Engineer: The target is a DUF4252 domain-containing protein from Bacteroidota, possibly a single domain of it: MRKITLLGIFIPILSFAQIDNKIEGLTLDMPCELEYTRNLGNQNNYACVVQDNNDRIKQYSVTVQNLFEDMNGLDQETLKAYKDQFLKTAKENATSNGEKTESIVLPNGQKALKIESYLTYSGHKFLNTSIVFLYKQKSFIVNLTTNDLEKSNNLTNRIKIK

The starting design is a 94-residue minibinder: MPNPFLNVRILLYDDDDGNVVIAIHIRAGPHQVVYEADSGDLDPDDDLEDIKDKLKDLIDKIKEDGDPDSKELAEKLEEVLEEIEEILEEVKEQ

The two are predicted to dock like this:
Amino acid sequence: MRKITLLGIFIPILSFAQIDNKIEGLTLDMPCELEYTRNLGNQNNYACVVQDNNDRIKQYSVTVQNLFEDMNGLDQETLKAYKDQFLKTAKENATSNGEKTESIVLPNGQKALKIESYLTYSGHKFLNTSIVFLYKQKSFIVNLTTNDLEKSNNLTNRIKIK
Amino acid sequence: MPNPFLNVRILLYDDDDGNVVIAIHIRAGPHQVVYEADSGDLDPDDDLEDIKDKLKDLIDKIKEDGDPDSKELAEKLEEVLEEIEEILEEVKEQ
Repeated sequence: MRKITLLGIFIPILSFAQIDNKIEGLTLDMPCELEYTRNLGNQNNYACVVQDNNDRIKQYSVTVQNLFEDMNGLDQETLKAYKDQFLKTAKENATSNGEKTESIVLPNGQKALKIESYLTYSGHKFLNTSIVFLYKQKSFIVNLTTNDLEKSNNLTNRIKIK
Repeated sequence: MPNPFLNVRILLYDDDDGNVVIAIHIRAGPHQVVYEADSGDLDPDDDLEDIKDKLKDLIDKIKEDGDPDSKELAEKLEEVLEEIEEILEEVKEQ
């Protein structure tokens, strides 16, 4: 595997059964160690890739952005309304892009949005799954991009929020 | 500011022929761009111009809304374009 690296590193990472990654206050159970790659458009990006000998690729990534407004001073009703509107707008945008959406609840009871789409790169079909949510003054997008289309992914269960 | 969702993802992988593929997926509000290039066929002038054109079209669409959130998103996308130019140069040098 040649080391042409996304934002500095493309590493053939040994797959582990489970690794708890701590990313900006979020704990993620991933089969590889998420590493900071680059700030793109005021968003911190973290990624790791698992690629086997049969050209099956799984890229796990996390995009984190600090929210523009200070939410610490908001009462609970206003905070809930802001989060609901945030997820509603994300759903409308994803639907406009032709992506499949599903409103979900994370293990801690928090609302999130699951977005699924198929992308084609060089004639190869990839499934992209994104889980979008607000947590601790930040927006998170947890993503899995894979050409292993015969297996369901369980990206939601990898997100451990206390 | 309900959705300035700017999500830029870059995937590097080996295809069946051993060539490295760079794929870029950008979500910006209700818009998205997908771009890809094979490193073996990378022509920096042509490939960079293609992603620039796609991003400029996206920026123009976002500016049509005219509100302050759309203007801020467009400014961030211009920054992303500069960062992508740097990334493509790094990939070519490897």

Where does it sit?

Analyst: Its strands lie against the target's sheet, around Gln59, Leu119, Tyr121 and Ile141, and reach the target helix bearing Asn93 and Asn97. The binder's second helix runs past target Arg38 and Leu40. All structures and effects on binding here are predictions, presumably reasonable guesses but not measurements.

Engineer: What does phenylalanine 5 to valine do, in the binder's opening loop?

Analyst: Predicted binding is about the same, so the starting design remains the running best. Phenylalanine rests against target Val132 and Ile141, while the smaller valine leaves them for target Phe86, trading one hydrophobic contact site for another.

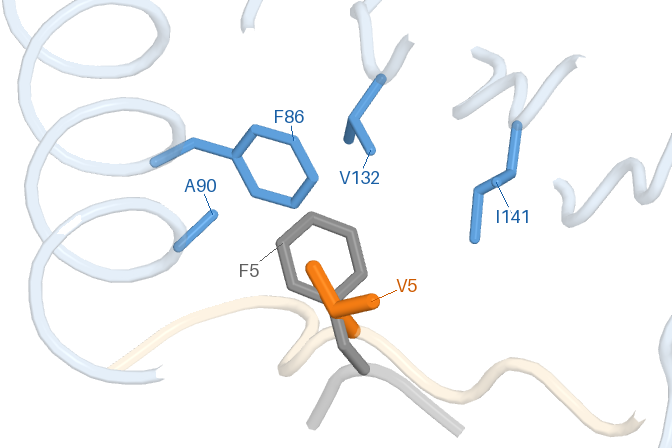
Phenylalanine 5 to valine, with the old side chain gray, the new one orange, and target Phe86, Val132 and Ile141 blue. Each close-up shows one of several predicted models, with close polar atoms joined by dashes; only those that persist from model to model count as bonds in the text.

Engineer: And glutamate 36 to aspartate, in the third strand?

Analyst: The modelled interface improves, and this variant becomes the running best. Both residues lie against target Tyr121 and hydrogen-bond to the backbone of target Ser122, but aspartate also bonds to that serine's side chain. The shorter reach probably places the carboxylate better against this loop.

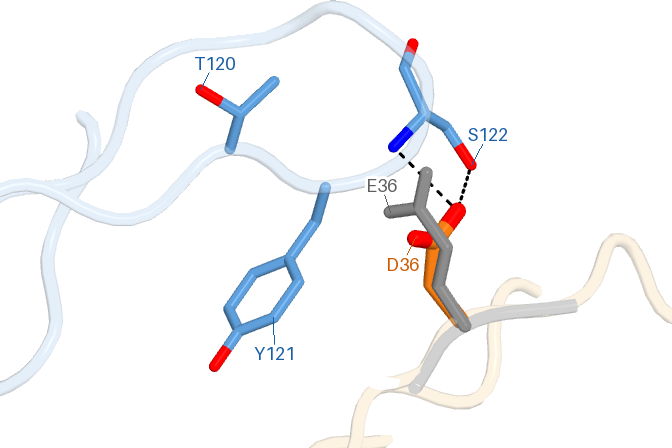
Glutamate 36 to aspartate, beside target Tyr121 and Ser122.

Engineer: On the same strand, how does glutamine 32 to leucine fare?

Analyst: It is strongly disfavored by the calculation, so glutamine stays. Glutamine sits against target Asn97, but the leucine variant cannot be placed reliably, leaving its contacts unknown. A purely hydrocarbon side chain may be a poor match for that polar neighbor.

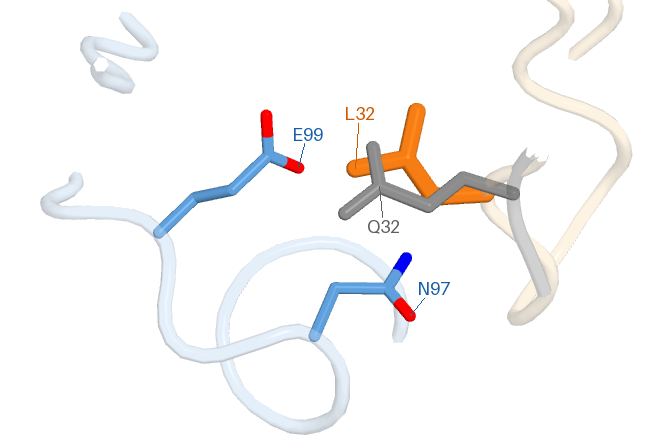
Glutamine 32 to leucine, with target Asn97 and Glu99.

Engineer: What about histidine 25 to leucine, in the second strand?

Analyst: Predicted binding is much weaker, and histidine is retained. Leucine still touches target Leu119, so that contact alone seems insufficient. Elsewhere, binder Arg27 loses its hydrogen bond to target Ser130, and binder Gln32 and Leu6 lose their packing against target Asn97 and Gln43, respectively. The flat, polar ring may help seat the surrounding interface.

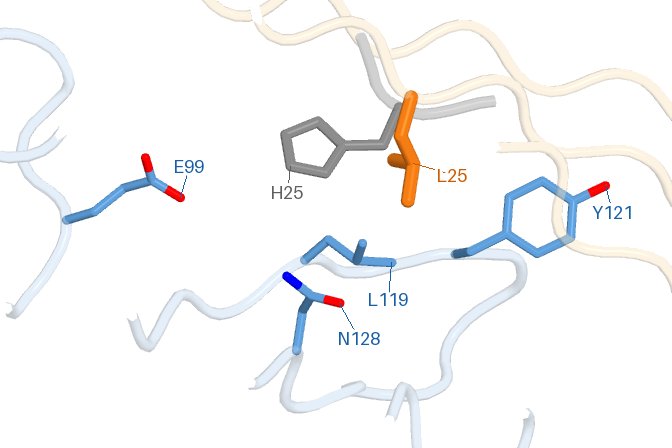
Histidine 25 to leucine, among target Glu99, Leu119 and Tyr121.

Engineer: Back in the opening loop, what comes of phenylalanine 5 to leucine?

Analyst: Predicted binding is stronger, and leucine joins Asp36 in the running best. Unlike valine, it preserves the contacts with target Val132 and Ile141. It may be long enough to reach this hydrophobic patch while fitting more easily than a rigid ring.

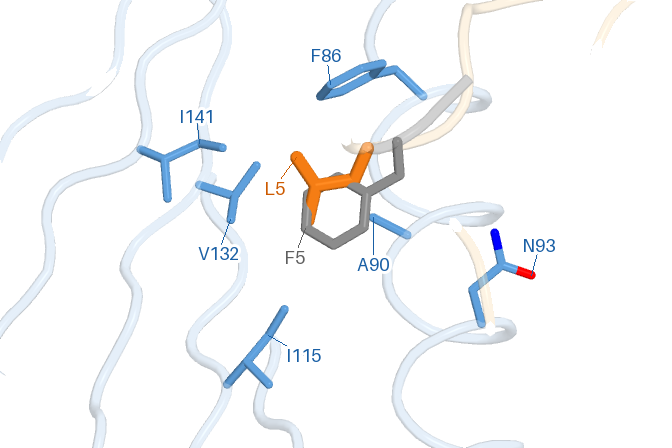
Phenylalanine 5 to leucine, near target Phe86, Val132 and Ile141.

Engineer: Suppose the substitution is aspartate 36 to asparagine.

Analyst: The calculation has no real preference, so aspartate remains. Asparagine keeps the contact with target Tyr121 and the hydrogen bonds to target Ser122. Taken with the glutamate comparison, this suggests that length and hydrogen bonding matter more here than negative charge.

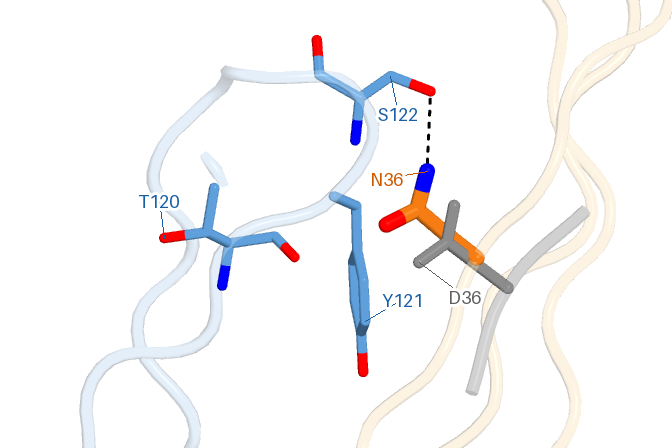
Aspartate 36 to asparagine, alongside target Tyr121 and Ser122.

Engineer: In the second helix, what happens with isoleucine 87 to tyrosine?

Analyst: The modelled interface deteriorates, and the variant is dropped. Either residue leans on target Arg38. Binder Arg9 loses its packing against target Asn128, but other contacts appear along the binder's first strand, so the contacts give no clear explanation.

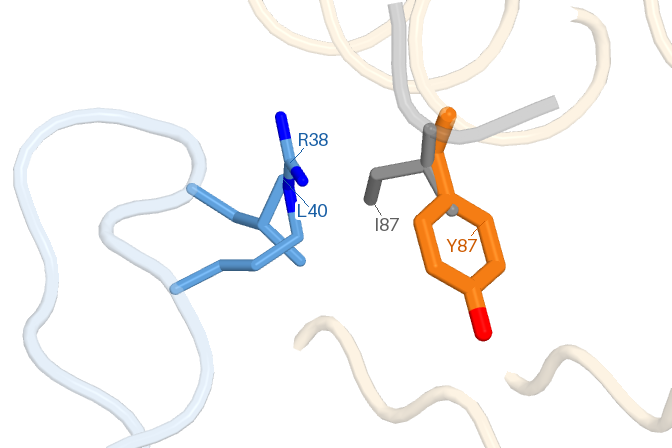
Isoleucine 87 to tyrosine, with target Arg38 and Leu40.

Engineer: And glutamine 94 to phenylalanine, at the binder's C-terminus?

Analyst: Predicted binding hardly changes, and the running best stands. Glutamine contacts target Leu6, whereas phenylalanine only grazes target Phe10. A large hydrophobic group probably offers little unless it becomes buried.

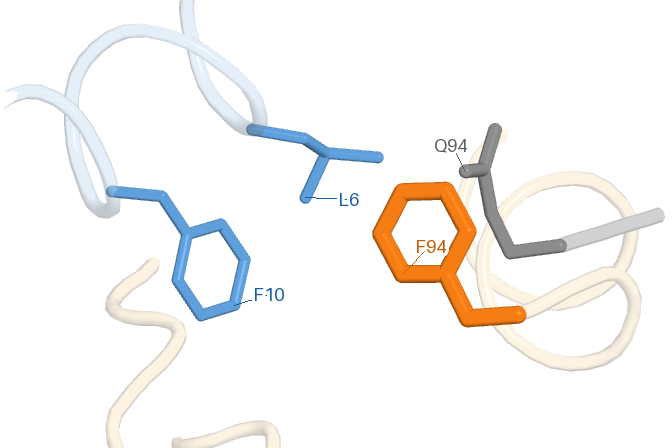
Glutamine 94 to phenylalanine, near target Leu6 and Phe10, with the earlier binder superimposed on the new pose.

Engineer: How does histidine 25 to methionine compare?

Analyst: It is disfavored by the calculation, so histidine stays. Methionine gives up target Leu119 without finding a consistent partner, and binder Asp36 loses its bond to the side chain of target Ser122. As with leucine, hydrophobicity alone seems unable to replace the ring.

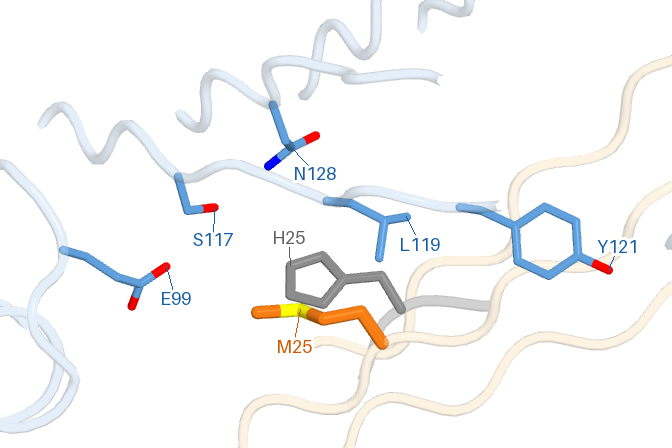
Histidine 25 to methionine, among target Glu99, Leu119 and Tyr121.

Engineer: What does leucine 11 to glutamine do, in the first strand?

Analyst: Predicted binding is far weaker, and leucine is kept. Leucine lies against target Gln59, while the variant yields no trustworthy arrangement of the complex. One plausible reason is that burying an amide costs its bonds to water without supplying good replacements.

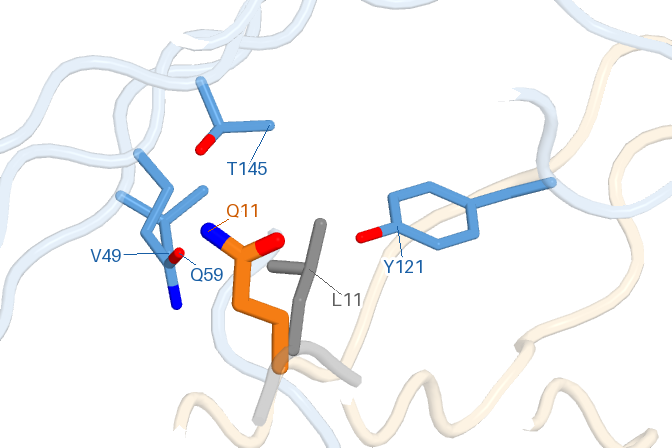
Leucine 11 to glutamine, overlaid on the earlier design's pose, with target Val49, Gln59 and Tyr121.

Engineer: What about isoleucine 24 to tryptophan, in the second strand?

Analyst: The modelled interface deteriorates, so isoleucine remains. It only brushes target Tyr121, whereas tryptophan reaches target Leu40. However, packing is lost between binder Arg9 and target Asn128, and between binder Gln32 and target Asn97. The bulky ring may win its contact by disturbing others.

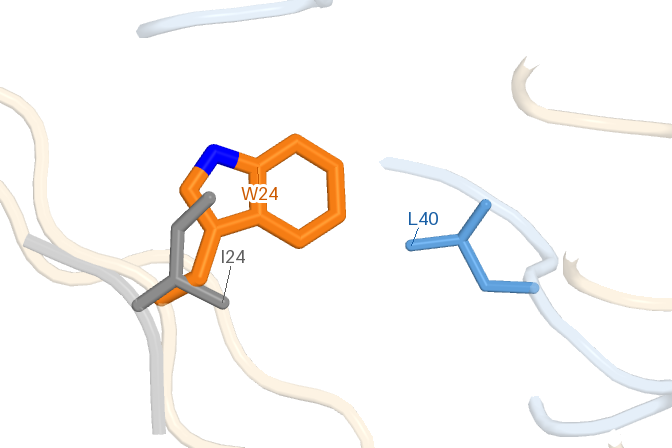
Isoleucine 24 to tryptophan, shown with target Leu40.

Engineer: And histidine 25 to tyrosine?

Analyst: Predicted binding is essentially level, and histidine carries forward. Tyrosine preserves the contact with target Leu119 and adds a hydrogen bond to target Glu99, though binder Arg9 loses its bond to target Thr145. Set beside leucine and methionine, this suggests the position suits an aromatic ring with a polar group.

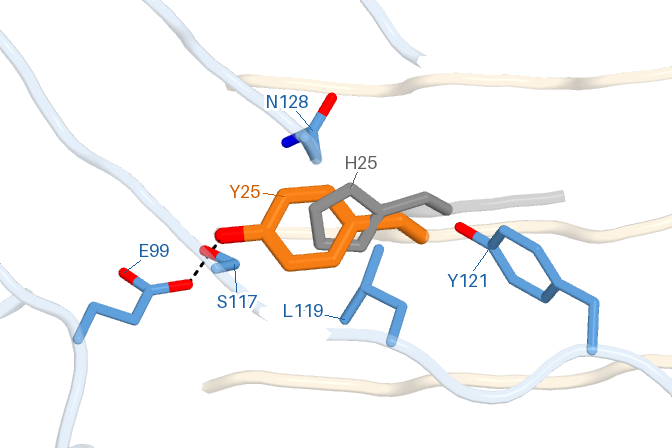
Histidine 25 to tyrosine, near target Glu99, Leu119 and Tyr121.

Engineer: What follows from glutamine 32 to asparagine?

Analyst: The modelled interface is about as good as before, so glutamine stays. The shorter amide only skims target Asn97 and Glu99. Since that is tolerated and leucine is not, polarity may matter more here than close packing.

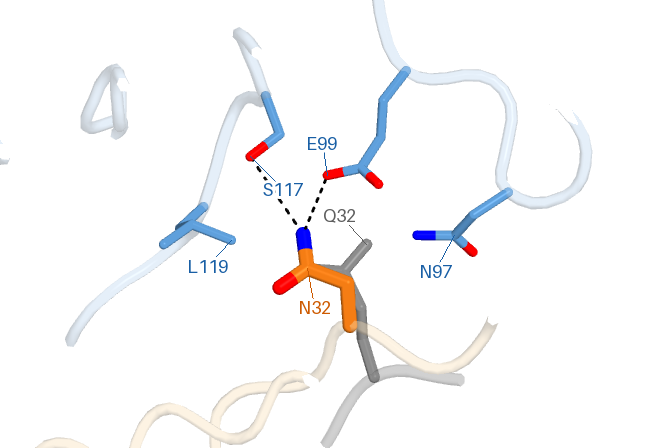
Glutamine 32 to asparagine, beside target Asn97 and Glu99.

Engineer: In the first strand, how does arginine 9 to asparagine fare?

Analyst: It is favored by the calculation and enters the running best. Arginine hydrogen-bonds to target Asn128 and Thr145 and lies against target Asn143. Asparagine keeps the Thr145 bond, gives up the rest, and bonds to target Gln59. A compact, neutral amide may suit this polar stretch of sheet better than a long, charged side chain.

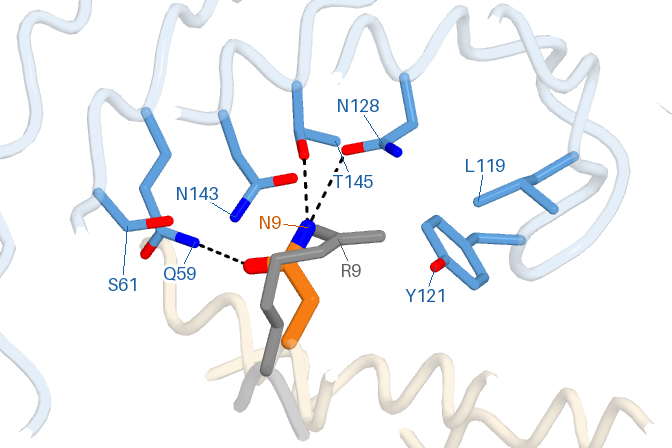
Arginine 9 to asparagine, among target Gln59, Asn128, Asn143 and Thr145.

Engineer: What about proline 30 to isoleucine, in the loop between the second and third strands?

Analyst: Predicted binding is stronger, making this variant the running best. The residue's contact moves from target Asn93 to Ser96. Binder Leu5 leaves target Val132 and gains packing and a backbone hydrogen bond with target Asn93, while binder Val8 gains a backbone bond to target Arg38. Removing proline's constraint may let the binder settle differently.

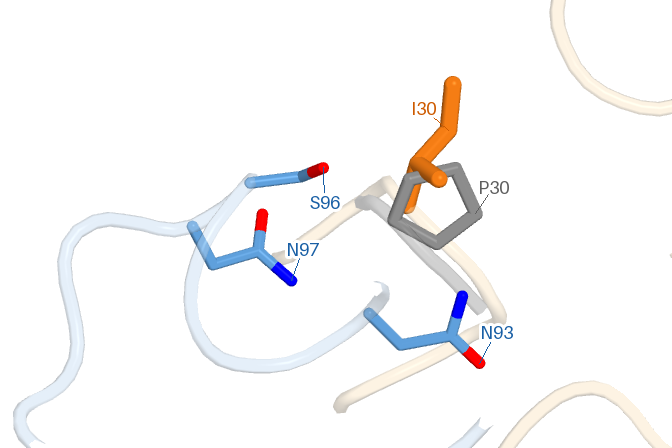
Proline 30 to isoleucine, with target Asn93, Ser96 and Asn97.

Engineer: And valine 21 to tyrosine, in the second strand?

Analyst: Predicted binding is weaker, so valine is retained. Both touch target Ser122, but with tyrosine, binder Ile30 loses target Ser96, and binder Leu5 shifts from target Asn93 to Phe86, Ala90 and Val132. The larger ring may nudge the binder out of its previous seating.

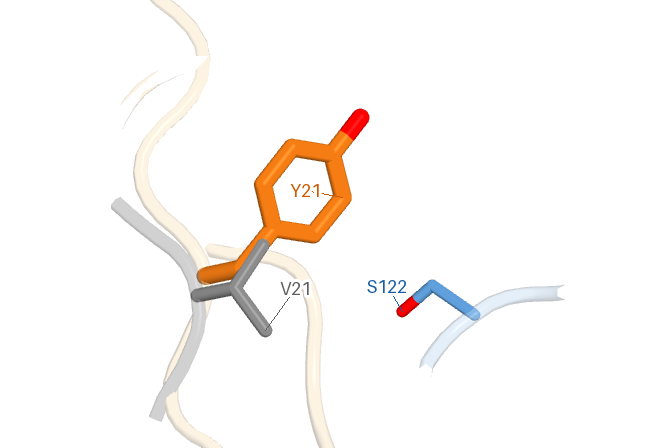
Valine 21 to tyrosine, next to target Ser122.

Engineer: What does aspartate 14 to arginine do, in the first strand?

Analyst: The calculation finds little difference, and aspartate stays. Both make a backbone hydrogen bond to target Gln51. That bond need not depend on the side chain, which probably explains why reversing the charge is tolerated.

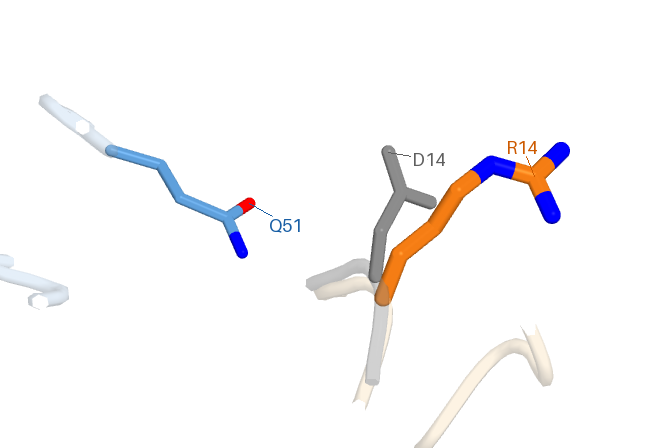
Aspartate 14 to arginine, beside target Gln51.

Engineer: Where does that leave the design?

Analyst: The overall best combines phenylalanine 5 to leucine, arginine 9 to asparagine, proline 30 to isoleucine and glutamate 36 to aspartate. Its predicted binding is much stronger than the starting design's, and its interface is modelled with confidence.

Its sequence is: MPNPLLNVNILLYDDDDGNVVIAIHIRAGIHQVVYDADSGDLDPDDDLEDIKDKLKDLIDKIKEDGDPDSKELAEKLEEVLEEIEEILEEVKEQ

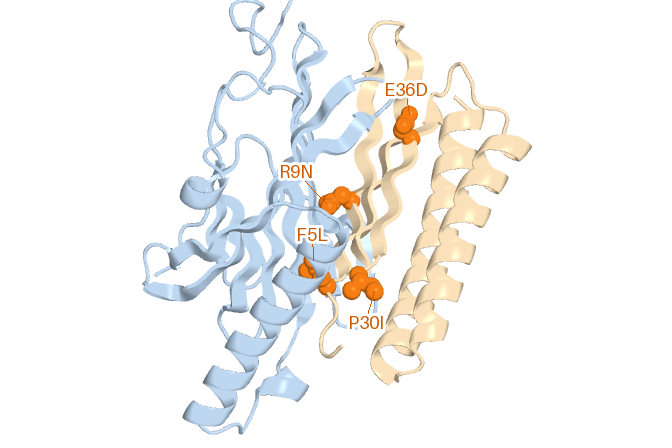
The whole final complex, with the target pale blue, the binder pale orange, and side chains that differ from the start as orange spheres.

Engineer: So what does this target want from a binder?

Analyst: The predictions favor a first strand held by backbone hydrogen bonds, from binder Leu6, Val8 and Asp14 to target Gln43, Arg38 and Gln51, respectively. They favor leucine at binder position 5, against target Asn93 and Ile141, and at 11, against target Val49, Ile57 and Gln59. Position 9 suits a compact amide, whose hydrogen-bond partner in the final model is target Ser61.

Further along the binder, they favor a polar aromatic ring at 25 over target Leu119, isoleucine rather than proline at 30 beside target Ser96, an amide at 32 near target Asn97, and a short hydrogen-bonding side chain at 36 against target Tyr121 and Ser122.

They disfavor glutamine at binder position 11, leucine or methionine at 25, leucine at 32, and the bulky aromatics tried at 21, 24 and 87. Matching local size and polarity appears to count for more than adding hydrophobic bulk.